Interviewer: How does a nanobody grip a site made mostly of loops, where acidic side chains that favor water lie beside nonpolar ones that favor burial? That is the problem posed by this Rieske 2Fe-2S domain-containing protein from Oceanospirillales.

The target sequence is: MAHWHDVNVNLAPGEHTVLTLGDFSILLVNADGHVYAVENICPHDGGELDGGAIEDTTVTCPRHGACFSLKNGAVLKPPAFEDIGSFAVRSHDGRLQVYDEPKKP

The starting nanobody is: QVQLVESGGGLVQAGGSLRLSCAASGSISGIGRMGWYRQAPGKQRELVAAIKSGGETTYGDFVKGRFTISRGNAKNTVYLQMNSLSVEDTAVYYCAALQHKRRGATRFYWGQGTQVTVSS

The two are predicted to dock like this:
């Protein structure tokens, strides 16, 4: 059963971190006051997205330049051509929470 | 876990053809995209061809119509037909698979690789 999980991190605008949640590795990004969560995996080669450039609401894979939307996980640039999962994020009782069931666009 | 086993590599003359096969086994539910990558010594691993479960394909620019990826009826096997081979195609060729689950992490699997050597 899917659950909301507390995330015990403080993310200022422009900051990001990797969250482990069950089997997931999640890239958590504060983009201009909005916190987004996507799977920390590039479907092109299976490596991590962490370490890639973050601009506006996009992340670029550091190895081959595949690009994804932080909003919904949609693939935006090759060489990847598969979307990644995104996770709902909310503030609840002053705590940042992530939903542990990902969505695809 | 998913295991990927490649076959069909070997030595071939320039201008020749070779057919690679890859079979996925184990807990294969949710495997969508499968593909072939290659790595020559001193170079980064690069996409050769990929195919989605729905049949959509993509190819590396260097392929230039010479290679064709296809998928077996059971969708857990992929093939790479390589025609008009040149010395520059010499590399270890790896099968790869992306596994999606509704509940569970996306996983990416690599095979052990099979050597393709093209002699002039």
């Amino acid at each position: 059963m899917a659950h909301w999980h507390d995330v015990n991190v403080n993310l200022a605008p422009g900051e990001h971190t990797v969250l482990t949640l069950g089997d997931f590795s999640i890239l958590l990004v504060n983009a201009d006051g909005h916190v987004y969560a996507v799977e920390n995996i590039c479907p092109h080669d299976g490596g991590e997205l962490d370490g890639g450039a973050i601009e506006d609401t996009t992340v670029t894979c550091p190895r081959h330049g595949a690009c994804f939307s932080l909003k919904n996980g949609a693939v935006l640039k090759p060489p990847a051509f598969e979307d990644i999962g995104s996770f709902a994020v909310r503030s609840h009782d002053g705590r940042l929470q992530v939903y542990d069931e990902p969505k695809k666009p | 876990q998913v295991q990927l086993v490649e076959s069909g590599g070997g030595l071939v003359q320039a201008g020749g053809s070779l057919r690679l096969s890859c079979a996925a086994s184990g807990s294969i539910s949710g495997i969508g995209r499968m593909g072939w990558y290659r790595q020559a010594p001193g170079k980064q691993r690069e996409l050769v061809a990929a195919i989605k479960s729905g049949g959509e394909t993509t190819y590396g620019d260097f392929v230039k119509g010479r290679f064709t990826i296809s998928r077996g009826n059971a969708k857990n096997t992929v093939y790479l037909q390589m025609n008009s081979l040149s010395v520059e195609d010499t590399a270890v060729y790896y099968c790869a698979a992306l596994q999606h689950k509704r509940r569970g992490a996306t996983r990416f699997y690599w095979g052990q690789g099979t050597q393709v050597t093209v002699s002039s």

Designer: All the structures and outcomes we discuss are computed predictions, not laboratory measurements. Numbering runs sequentially along each chain, without an antibody scheme. Each candidate is compared with the parent sequence, meaning the best design so far.

Interviewer: What does Thr106Asn do in the binder's CDR3 loop?

Designer: Predicted binding is reduced. Threonine hydrogen-bonds to target Glu39 through both backbone and side chain, and rests against target Ile41. With asparagine, no reliable binding arrangement emerges, perhaps because its polar amide suits that isoleucine poorly.

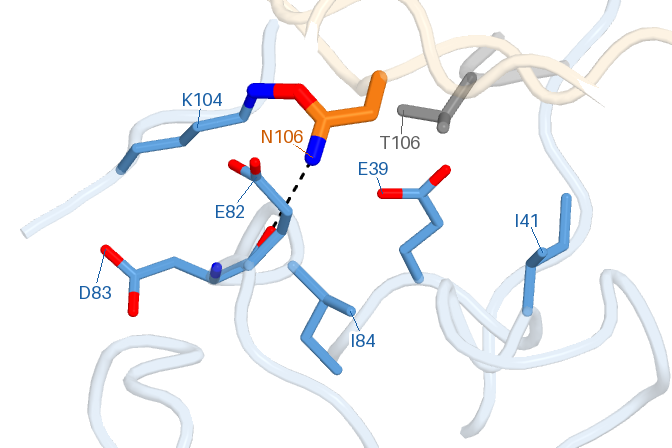
Thr106Asn, with the old side chain gray, the new one orange, and target residues including Glu39 and Ile41 blue. Throughout, dashed lines are the polar contacts of just the one model drawn; the text counts only contacts that most of the models share.

Interviewer: And Gly32Arg, in CDR1?

Designer: This candidate is expected to be a stronger binder and becomes the parent sequence. Neither residue touches the target consistently, so the benefit may be indirect. Among the shifts elsewhere, binder Arg33 gains a salt bridge to target Glu82, while binder His100 loses its hydrogen bond there. Extra positive charge may also suit this acidic surface.

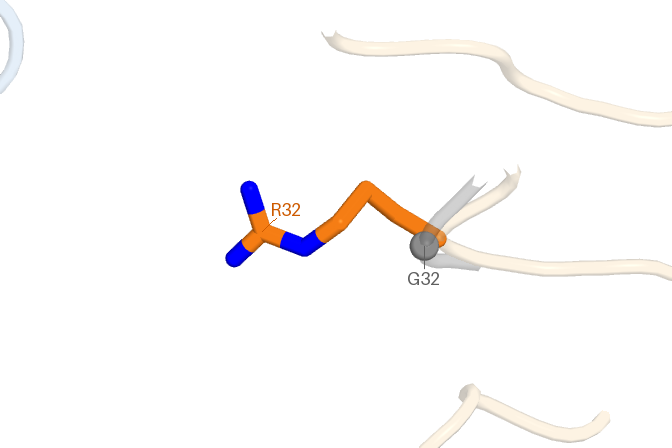
Gly32Arg, with no target residue near enough to draw.

Interviewer: What about Leu98His, in CDR3?

Designer: Predicted binding is sharply reduced. Leucine lies against target Pro43 and Glu82, whereas the histidine candidate cannot be placed with confidence. A polar ring probably fits that spot badly.

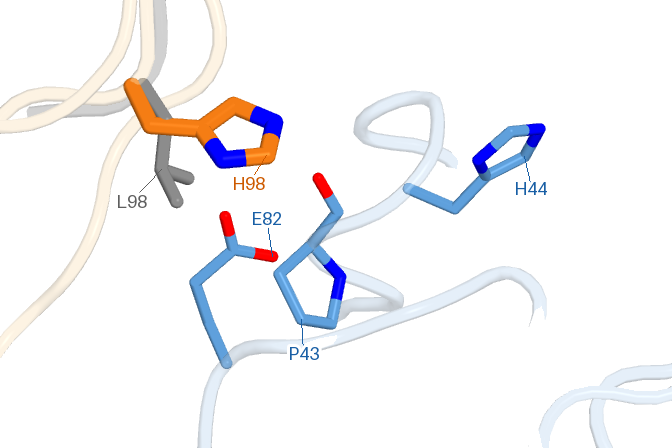
Leu98His laid onto the parent's pose, beside target Pro43, His44 and Glu82.

Interviewer: How does Phe108His fare, further along CDR3?

Designer: It is expected to be a much weaker binder. Phenylalanine covers target His44, Asp45 and Gly46, and histidine leaves the complex uncertain. The smaller, more polar ring may cover that loop inadequately.

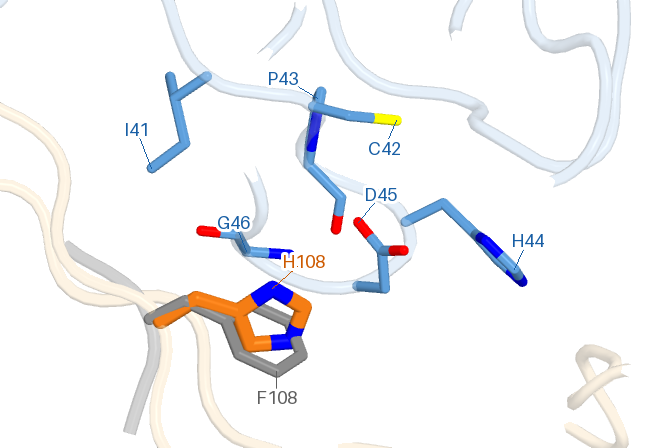
Phe108His beside target Ile41 through Gly46.

Interviewer: What happens with Leu98Tyr?

Designer: There is a large reduction in predicted binding. No dependable pose appears, possibly because tyrosine is too bulky for leucine's place against target Pro43 and Glu82.

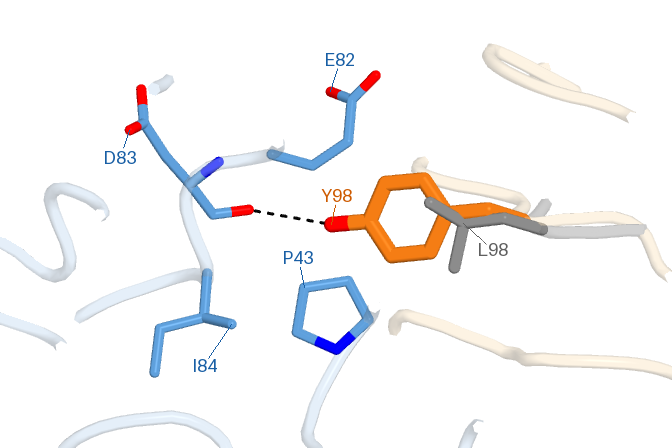
Leu98Tyr with target Pro43, Glu82, Asp83 and Ile84.

Interviewer: And Arg103Gly, in CDR3?

Designer: Predicted binding is essentially unchanged, so the parent sequence stays. Arginine's salt bridge to target Glu101 disappears, and glycine only grazes target Phe24 and Pro102. That bridge appears dispensable.

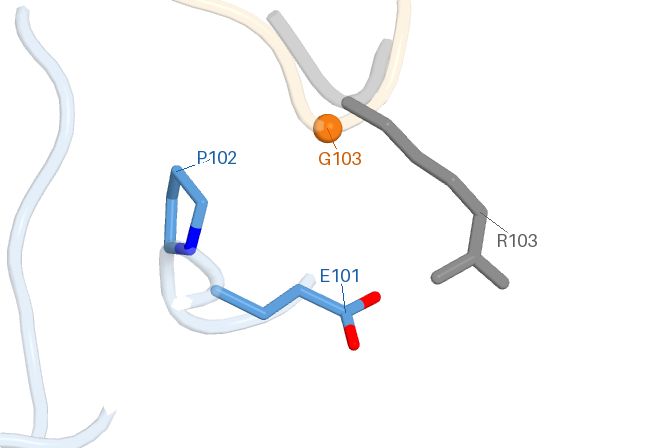
Arg103Gly near target Glu101 and Pro102.

Interviewer: How does Leu98Trp compare?

Designer: This candidate is expected to be a far weaker binder. Leucine tucks against target Pro43 and Glu82, but with tryptophan the binder has no trustworthy position. Tryptophan is largely nonpolar too, which suggests that size and shape matter here as well as polarity.

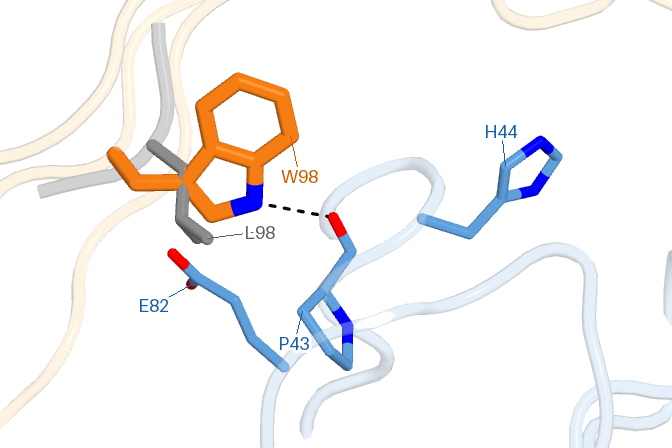
Leu98Trp beside target Pro43, His44 and Glu82.

Interviewer: What does Ala105Ile do in CDR3?

Designer: It leaves predicted binding about the same and is not kept. Both side chains sit against target Asp23 and Phe24, so the added bulk finds no new partner. Binder Arg107 gains a hydrogen bond to the target's Asp23 backbone, while binder His100 loses hold of target Lys104.

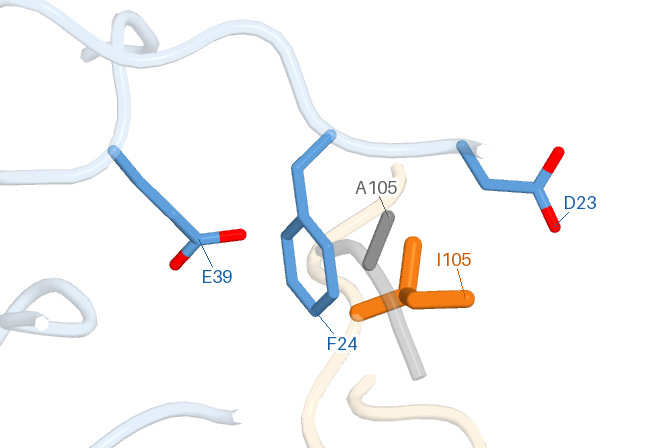
Ala105Ile beside target Asp23, Phe24 and Glu39.

Interviewer: How about Leu98Lys?

Designer: A far weaker binder is expected. Leucine's contacts with target Pro43 and Glu82 give way to an uncertain pose. Lysine could in principle pair with the glutamate, but burying its charge may cost more than that returns.

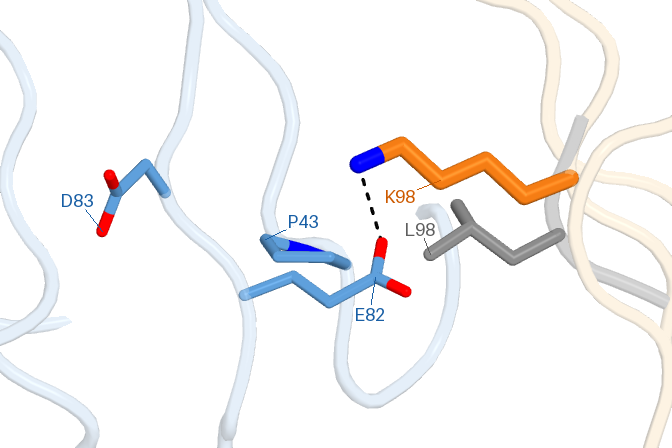
Leu98Lys with target Pro43, Glu82 and Asp83.

Interviewer: What comes of Arg33Asn, in CDR1?

Designer: Predicted binding is greatly reduced. Arginine hydrogen-bonds to the backbone of target Pro43 and forms a salt bridge with target Glu82. Asparagine, short and neutral, probably cannot do both jobs, and this candidate has no convincing placement.

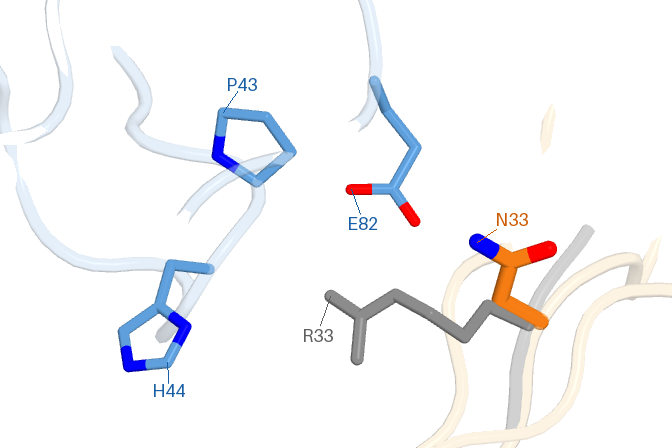
Arg33Asn laid onto the parent's pose, near target Pro43, His44 and Glu82.

Interviewer: And the CDR3 replacement Gly104Pro?

Designer: That is expected to be a weaker binder. Glycine brushes target Phe24 and Lys104, while proline just reaches target Asp23. Neighboring binder residues actually gain polar contacts, so the contacts do not explain the result. Proline may restrict the loop unfavorably.

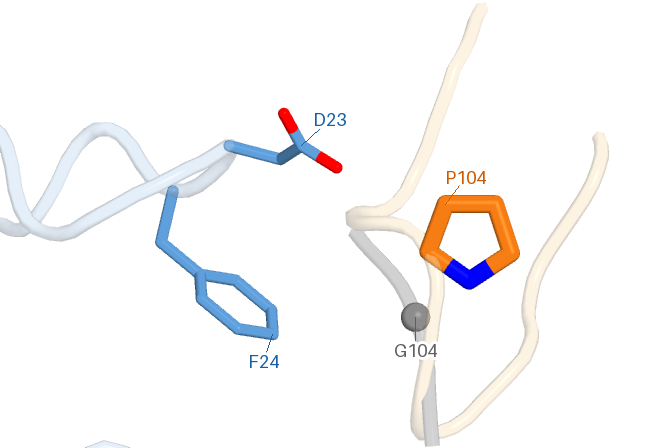
Gly104Pro near target Asp23 and Phe24.

Interviewer: What about Phe108Tyr?

Designer: Predicted binding is reduced. Tyrosine still covers target His44, Asp45 and Gly46 and adds a hydrogen bond to the His44 backbone, though binder His100 loses its bond to target Lys104. The new bond may not repay the cost of stripping water from the hydroxyl.

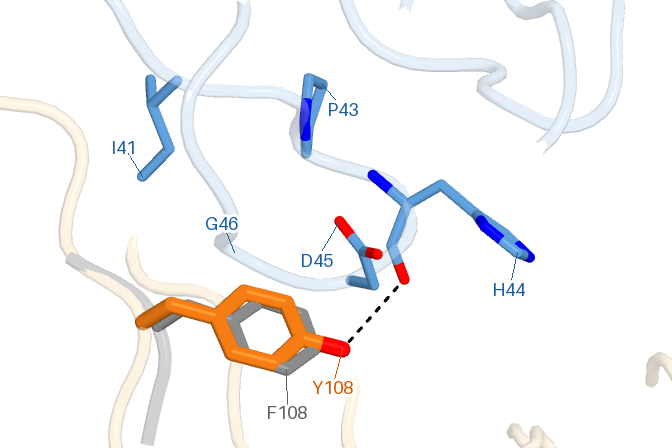
Phe108Tyr against target His44, Asp45 and Gly46.

Interviewer: How does His100Arg fare, in CDR3?

Designer: Predicted binding is improved, and the replacement joins Gly32Arg in the parent sequence. Histidine contacts target Lys104, whereas arginine hydrogen-bonds to the backbone of target Asp83. Its reach and positive charge plausibly suit this acidic loop.

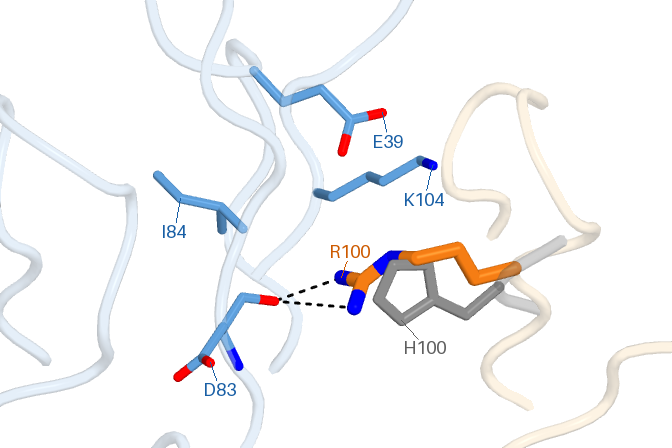
His100Arg with target Glu39, Asp83, Ile84 and Lys104.

Interviewer: And Arg107His, also in CDR3?

Designer: Predicted binding hardly changes, so arginine stays. Histidine turns a glancing contact with target Asp23 into a hydrogen bond to its backbone. Meanwhile, binder Arg103 switches from target Glu101 to Asp100, and binder Leu47 leaves target His44. The gains and losses may cancel.

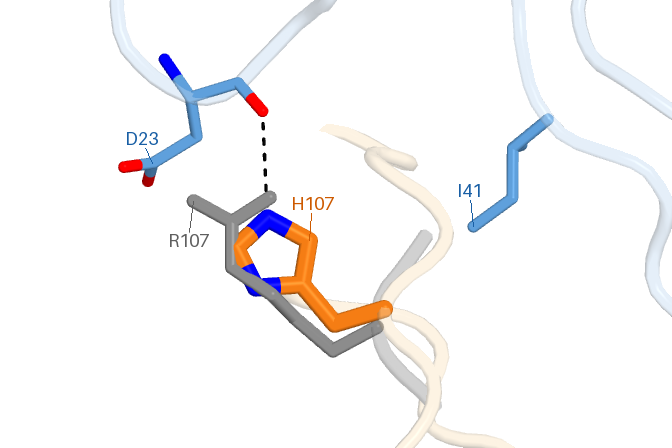
Arg107His near target Asp23 and Ile41.

Interviewer: What does Thr106Leu do?

Designer: This candidate is expected to be a stronger binder and becomes the parent sequence. Leucine gives up threonine's side-chain hydrogen bond but keeps the backbone one to target Glu39, and nestles against target Glu39, Ile41 and Ile84. Taken with the asparagine result, that suggests a preference for nonpolar bulk. Salt bridges also shift, with target Glu82 pairing with binder Arg32 and Arg100 instead of Arg33.

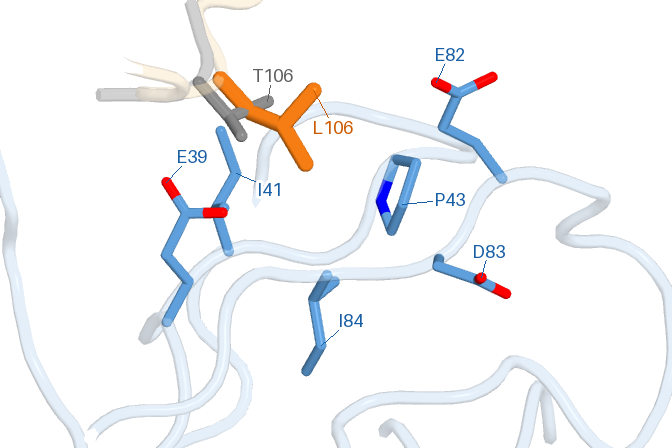
Thr106Leu among target residues including Glu39, Ile41 and Ile84.

Interviewer: How about Phe108Leu?

Designer: Predicted binding is heavily reduced. Leucine still meets target Asp45 and Gly46 but loses His44, and the salt bridges from binder Arg32 and Arg100 to target Glu82 go too. Being nonpolar seems insufficient without the broad ring.

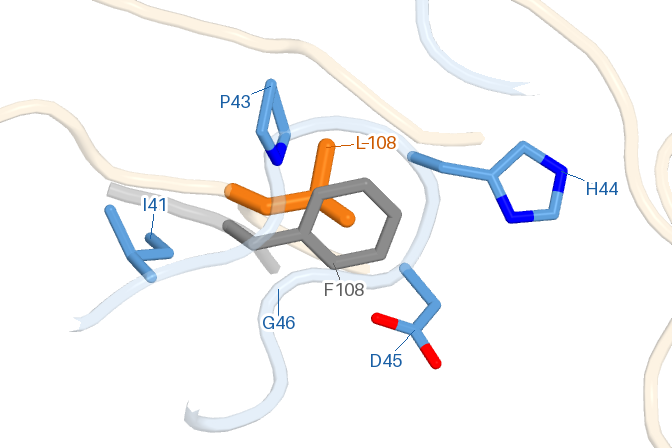
Phe108Leu beside target His44, Asp45 and Gly46.

Interviewer: And Phe108Arg?

Designer: It is expected to be a much weaker binder. Arginine hydrogen-bonds to the backbone of target Pro43 and His44, but of phenylalanine's packing it retains only target Gly46. Polar bonds apparently cannot replace the ring's coverage.

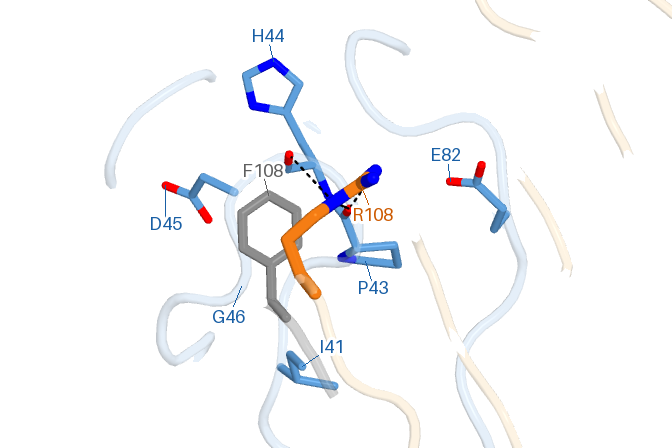
Phe108Arg with target Pro43, His44, Asp45 and Gly46.

Interviewer: Which candidate ranks highest overall?

Designer: Gly32Arg/His100Arg/Thr106Leu, whose predicted binding is greatly improved over the start.

Its sequence is: QVQLVESGGGLVQAGGSLRLSCAASGSISGIRRMGWYRQAPGKQRELVAAIKSGGETTYGDFVKGRFTISRGNAKNTVYLQMNSLSVEDTAVYYCAALQRKRRGALRFYWGQGTQVTVSS

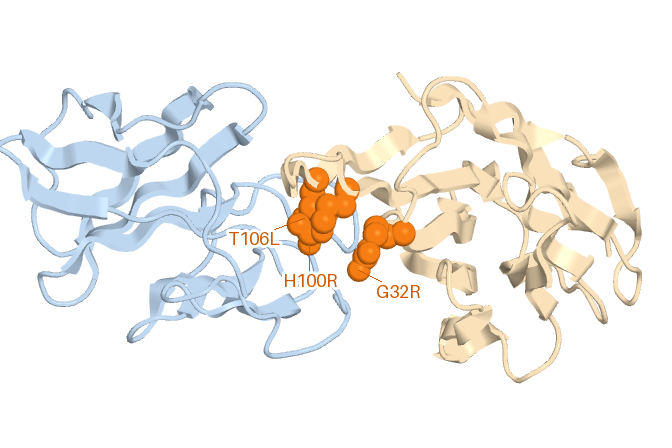
The final complex, with the target pale blue, the binder pale orange, and the Gly32Arg/His100Arg/Thr106Leu side chains as orange spheres.

Interviewer: So what does this target want from a binder?

Designer: The predictions favor closely fitted nonpolar side chains in CDR3: Leu98 against target Pro43, Leu106 against target Ile41 and Ile84, and Phe108 across target His44 to Gly46. Binder framework residues Tyr37, Leu47 and Trp110 also contact that last stretch. Around this core, the predictions favor arginine at binder positions 32, 33 and 100, near target Glu82 and Asp83. Binder positions 103, 105 and 107 each tolerate the one replacement examined.

The predictions argue against aromatic rings or lysine at binder position 98, asparagine at 33 or 106, proline at 104, and smaller or more polar substitutes for Phe108, even those that add a hydrogen bond.